Side-chain swaps in a minibinder against a Parcubacteria peroxiredoxin

The starting design was an 86-residue minibinder that lay with its first two helices against a largely loop-built surface of the target, a thioredoxin-dependent peroxiredoxin from the Parcubacteria group. All structures and binding outcomes here were computed, and none was measured experimentally.

Target sequence: MVRAEERAPLWSGEDQDGTHVSLSDFENKNVVLYFYPKDNTPGCTREAIDFSQKKAEFEKRNTVVIGISTQGVLSHKTFCTDHHLDLILIADEKGEIAKLYGVLKESGMAERTTCVIDTHGIVKKLFLAVTVDGHADAVLKELDNLL

Starting design: DAYQYIKQLRLEFVEFVEVIYRLGRNGSPNFKKDFESDYKDLKEDFNELLEMMRKKGFSEEIYEEVKKEFKENLKILKELYFELAQ

Helix 1 of the binder rested on target P42, K38, E106 and S107. Helix 2 presented acidic side chains to target K105, R112 and R46, and also reached the target loop at A129 to V132. Swaps always name binder residues. Each mutant was made from, and compared with, the best design so far, called the reference.

1. With E12->D + R22->G + L23->F, predicted affinity fell far below that of the reference. No reliable pose emerged. E12 had grazed target K38 and T41, R22 had grazed target E106 and S107, and L23 had packed against target E106. Glycine may have weakened helix 1, but the swaps were not tested separately.

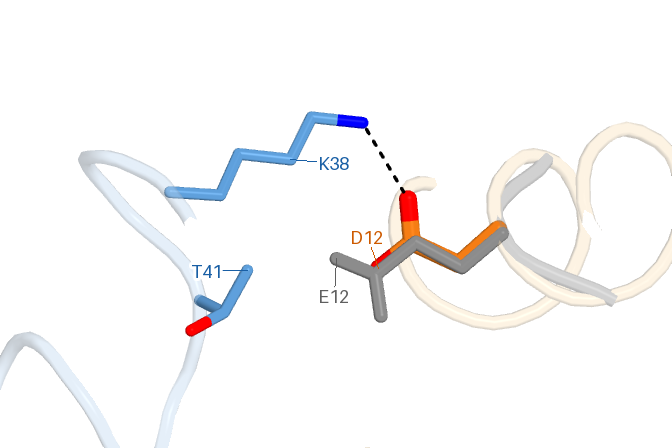
E12->D near target K38 and T41, with the old side chain gray, the new one orange and target residues blue. These views use one predicted model apiece and draw its polar contacts as dashes; the description keeps to bonds found in a majority of the models.

2. Introduced into the reference, Y5->D produced no net change in predicted binding. Aspartate lay against target P42 as tyrosine had, suggesting that this contact did not need a ring. The starting design remained the reference.

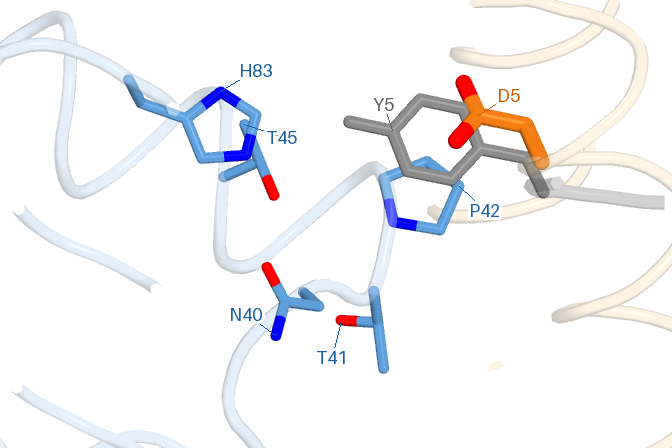
Y5->D beside target N40, T41 and P42.

3. Y5->L + D38->A + K40->Y was expected to compromise binding severely. The mutant could not be placed with confidence. D38 had formed a salt bridge with target K105, while K40 had packed on target A129 and hydrogen-bonded to T131. Since position 5 had tolerated aspartate, the helix 2 swaps seemed the likelier causes.

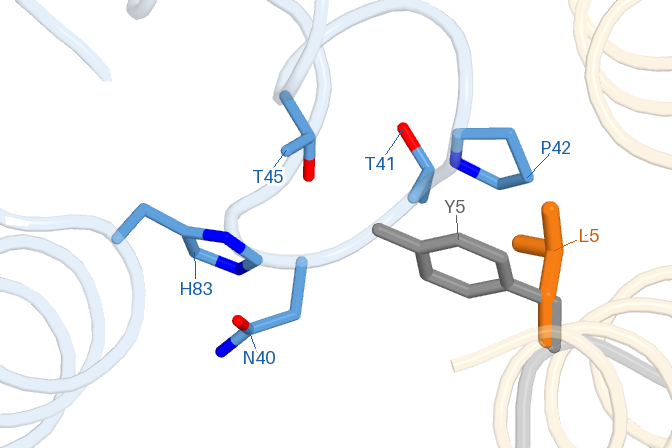
Y5->L, overlaid on the reference pose, near target T41 and P42.

4. E44->S + E48->F yielded a binder modelled to grip the target more firmly, and it became the reference. Serine gave up the glutamate's salt bridge with target R112 and its contacts with T131 and V132. F48 kept the packing on target P42 and R46 and extended it to G43, V132 and D133. Covering this partly nonpolar patch with a ring plausibly outweighed the losses.

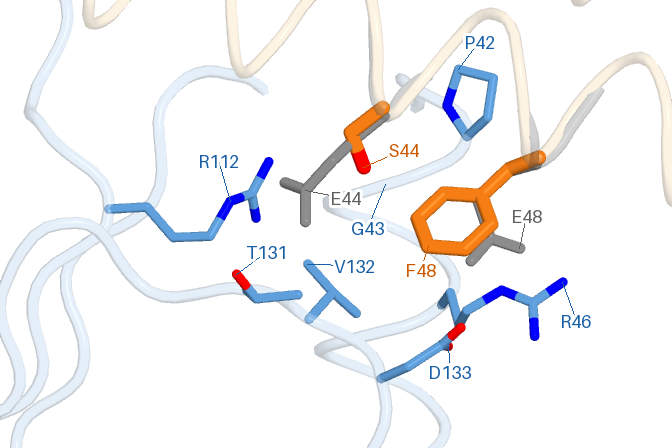
E48->F and E44->S among target P42, R46, R112, V132 and D133.

5. The E12->L + N30->H pair sharply reduced predicted affinity. Leucine packed on target T41, as E12 did in the reference, but histidine touched target E106 without the asparagine's hydrogen bond. Binder D41 also lost its salt bridge to target K105, and F48 slipped from target G43 and V132, suggesting a wider disturbance.

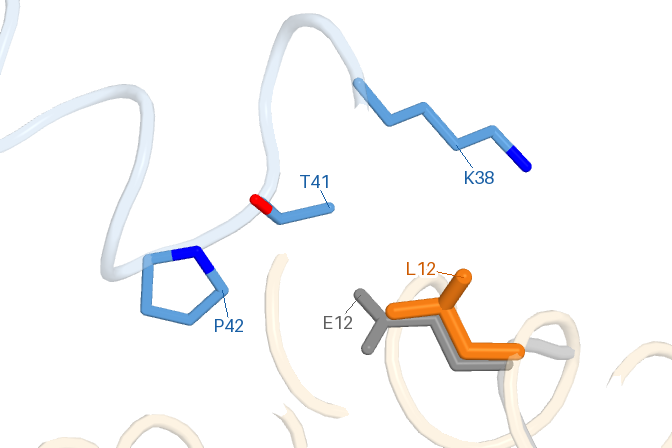
E12->L near target K38, T41 and P42.

6. For S37->A + F48->R, computed affinity was greatly lowered. Alanine, lacking a hydroxyl, lost the hydrogen bond to target K105. Arginine gained a salt bridge with target D133 but left G43 and V132, and binder N30 parted from target E106. The new charge pair apparently could not offset these losses.

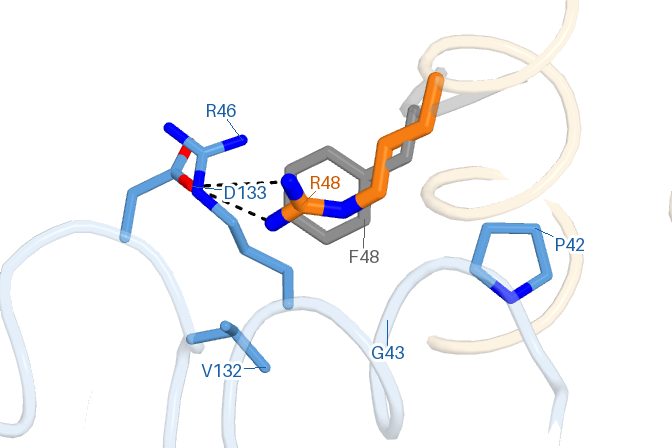
F48->R beside target P42, R46, V132 and D133.

7. In the reference background, E12->N + D34->T + D41->K produced a large loss in predicted binding. No dependable pose was found. E12 had packed on target T41, D34 had hydrogen-bonded to the backbone of target E106, and D41 had paired with target K105 and R112. Lysine might be repelled by those positive residues, although its effect was not isolated.

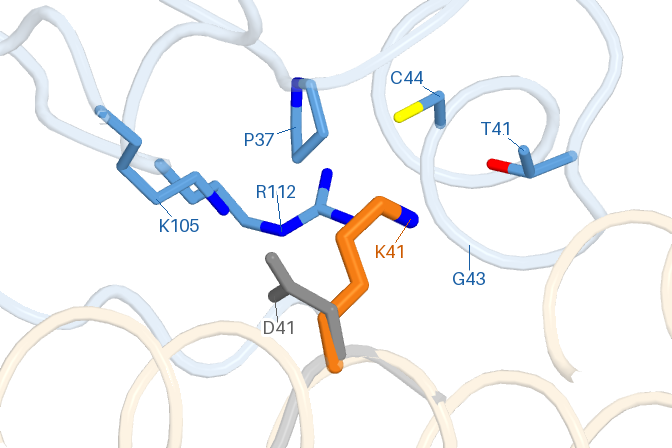
D41->K, overlaid on the reference pose, near target P37, K105 and R112.

8. L9->I + E12->F + E51->P would probably impair binding badly, according to the prediction. Isoleucine still packed on target P42, but phenylalanine left target T41 and only brushed M109. Proline removed a salt bridge that E51 had made with target R46. It may also have distorted helix 2, since nearby F48 lost target G43, V132 and D133.

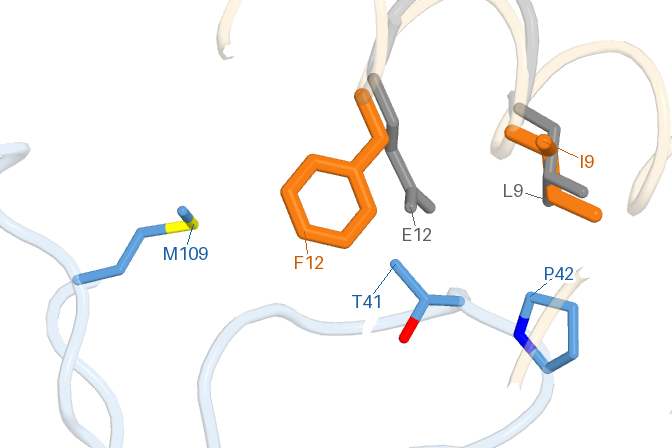
L9->I and E12->F near target T41, P42 and M109.

9. Y5->D + F16->M + K32->E gave a binder expected to hold the target more tightly, and it became the reference. Position 5 stayed on target P42, and positions 16 and 32 had no steady target contact before or after, so the contacts did not explain the gain. Y5->D alone had been neutral in the starting design, pointing tentatively to the other swaps or the combination.

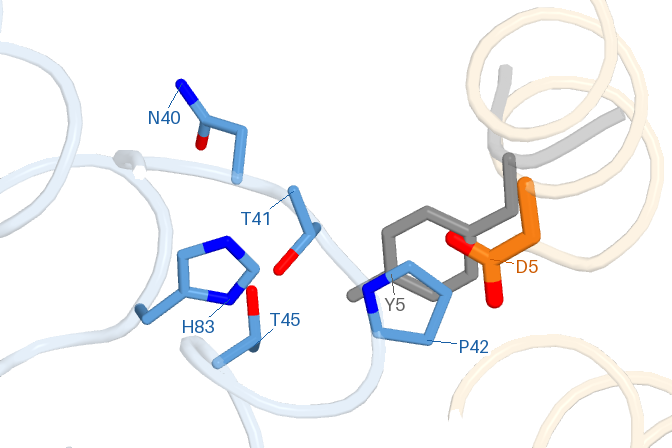
Y5->D next to target N40, T41 and P42.

10. The S37->Y swap strongly reduced predicted affinity. Tyrosine traded the serine's hydrogen bond to target K105 for packing on K105 and E111 and a hydrogen bond to the R112 backbone. However, binder K40 lost its hydrogen bond to target T131, and binder D41 its salt bridge to target K105. The ring was probably too bulky for this polar cluster.

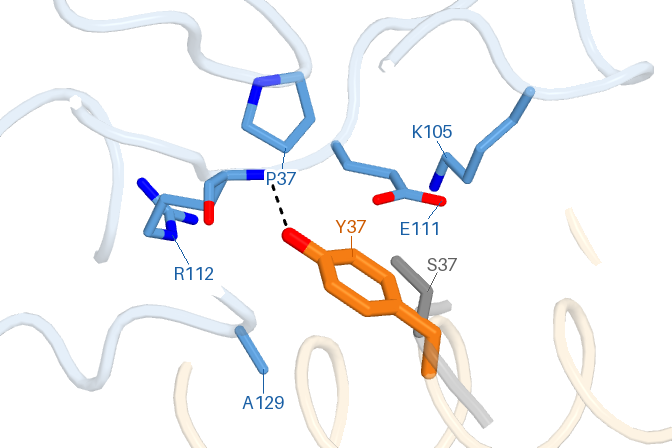
S37->Y among target K105, E111, R112 and A129.

11. With D34->W + D41->W + F48->K, modelled affinity dropped steeply. The pose was too uncertain to assign new contacts. Large rings replaced the aspartates beside target K105, E106 and R112, while lysine replaced the ring on target P42 and V132. Either crowding or a positive charge near target R46 could have contributed.

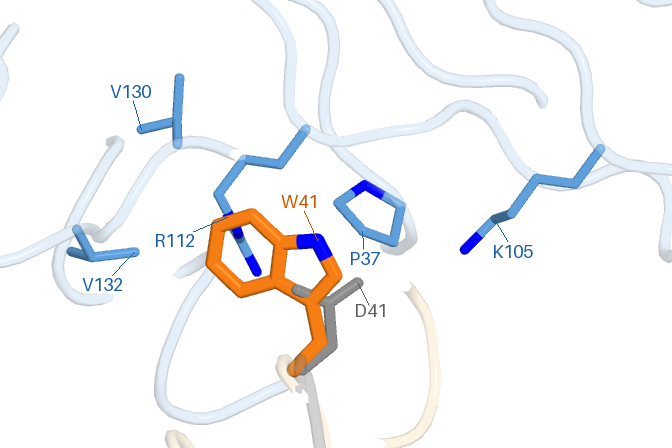
D41->W, overlaid on the reference pose, near target P37, K105 and R112.

12. E12->R + L23->I + F48->H produced a heavy loss in computed binding. Arginine barely reached target T41, whereas isoleucine kept target E106 and added S107. Histidine retained target R46 and hydrogen-bonded to D133 but left P42, G43 and V132, and binder N30 lost target E106. As in mutant 6, a polar bond seemed a poor substitute for nonpolar packing at position 48.

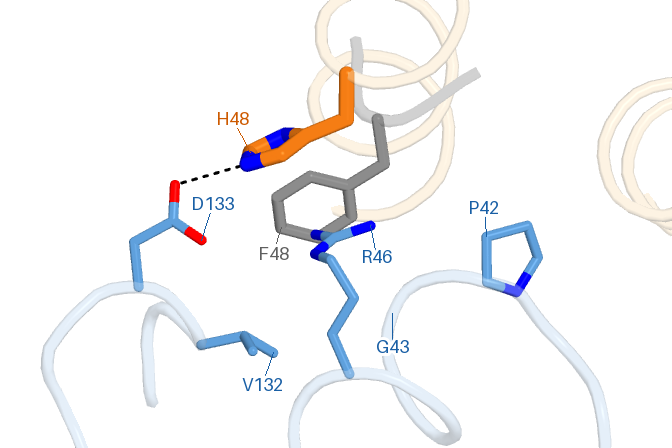
F48->H beside target P42, R46, V132 and D133.

13. S44->E was predicted to improve binding, and this mutant became the reference. Serine had made no lasting contact, whereas the longer glutamate packed on target T131 and hydrogen-bonded to the V132 backbone, though its original salt bridge with target R112 did not return. Because this undid half of mutant 4, that earlier gain most likely came from F48.

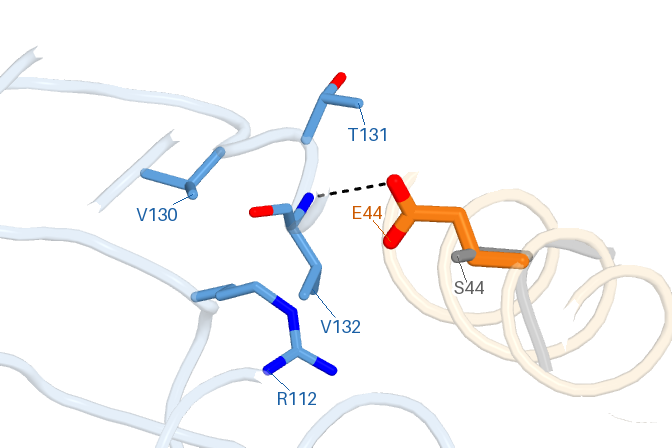
S44->E near target R112, T131 and V132.

14. D5->N + D41->N yielded a binder modelled to grip about as firmly as the reference, which was retained. N5 stayed on target P42. N41 gave up the salt bridges with target K105 and R112 and only skimmed those residues and P37. A negative charge at position 41 therefore appeared dispensable, at least in this pairing.

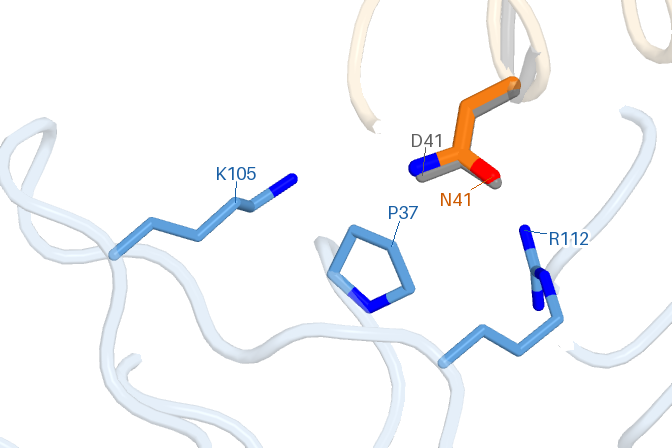
D41->N near target P37, K105 and R112.

15. The D34->Y + E51->D pair markedly reduced expected affinity. Tyrosine packed on target K105 and E106 and removed a negative charge close to E106 and E111, but it lacked the aspartate's hydrogen bond to the E106 backbone. Binder N30 also lost target E106. Aspartate at position 51, presumably too short, failed to keep the salt bridge with target R46.

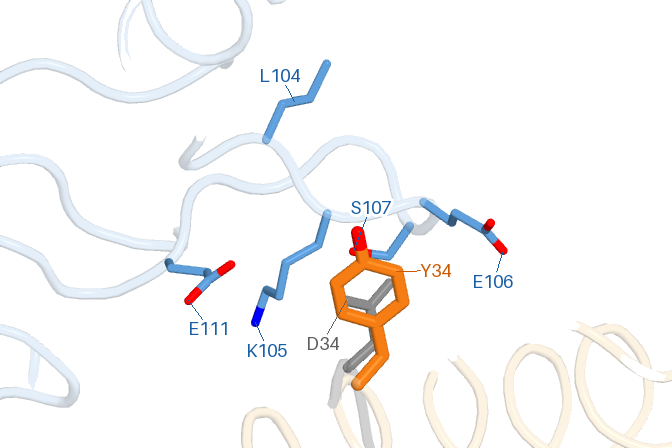
D34->Y beside target K105, E106 and E111.

16. For D5->I + E12->S + S28->H, predicted affinity was much lower. Isoleucine kept target P42, serine lost target T41, and histidine lay against target E106 without the hydrogen bond S28 had made. The hydrogen bonds from binder N30 to target E106 and from binder S37 to target K105 also disappeared, suggesting that this polar network had loosened.

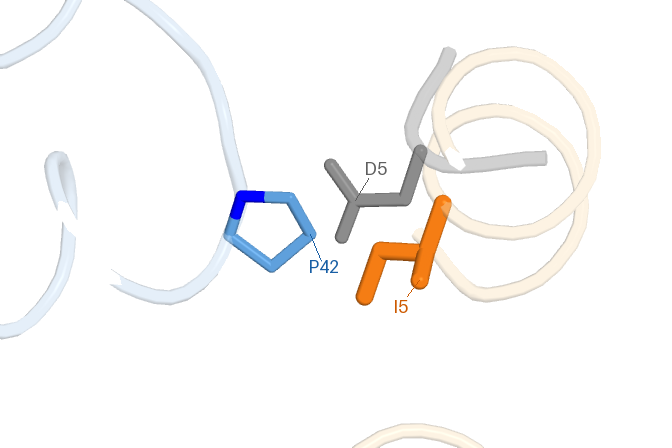
D5->I against target P42.

17. Introduced alone, D41->E left predicted binding essentially unchanged. Glutamate kept the salt bridge with target R112 and packed on P37, but no longer paired with K105, while binder K40 lost its packing on target A129. These changes apparently balanced, and the reference was retained.

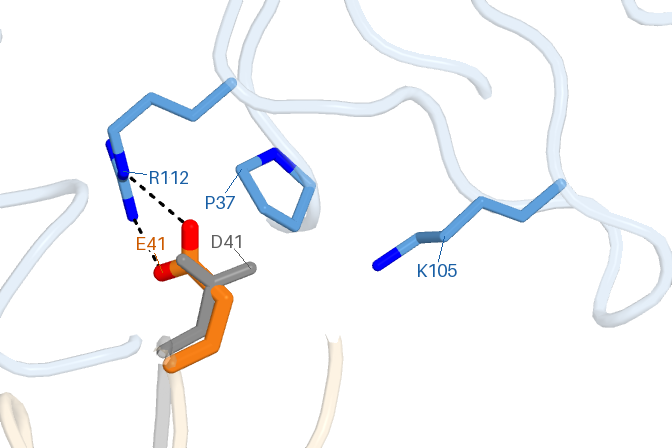
D41->E near target P37, K105 and R112.

The best design overall was mutant 13, which carried Y5->D + F16->M + K32->E + E48->F relative to the start. It had a confidently modelled interface and was predicted to bind far better than the starting design.

Final design: DAYQDIKQLRLEFVEMVEVIYRLGRNGSPNFEKDFESDYKDLKEDFNFLLEMMRKKGFSEEIYEEVKKEFKENLKILKELYFELAQ

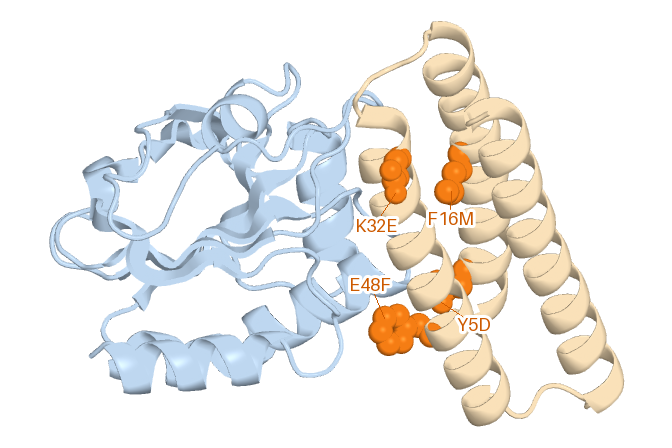
The final complex, with the target pale blue, the binder pale orange and side chains that differ from the start as orange spheres.

Against this target, the predictions favored phenylalanine at binder position 48, covering target P42, G43, R46, V132 and D133, and glutamate at 44, reaching the backbone of target V132. They also favored keeping short hydrogen-bonding side chains at binder 28, 30, 34 and 37 around target K105 and E106. Of these, only position 37 was tested alone, and it argued against bulk. Binder D38, K40 and E51, facing target K105, T131 and R46 respectively, appeared worth retaining, as did E12 on target T41, although each was changed only alongside other swaps. Binder position 41 accepted aspartate, glutamate or asparagine, position 5 was permissive, and the roles of M16 and E32 remained unexplained. The predictions disfavored mutants with basic residues or histidine at 48, lysine or tryptophan at 41, large rings at 34 or 37, or glycine or proline within the binding helices, with the caveat that most of these came in combinations.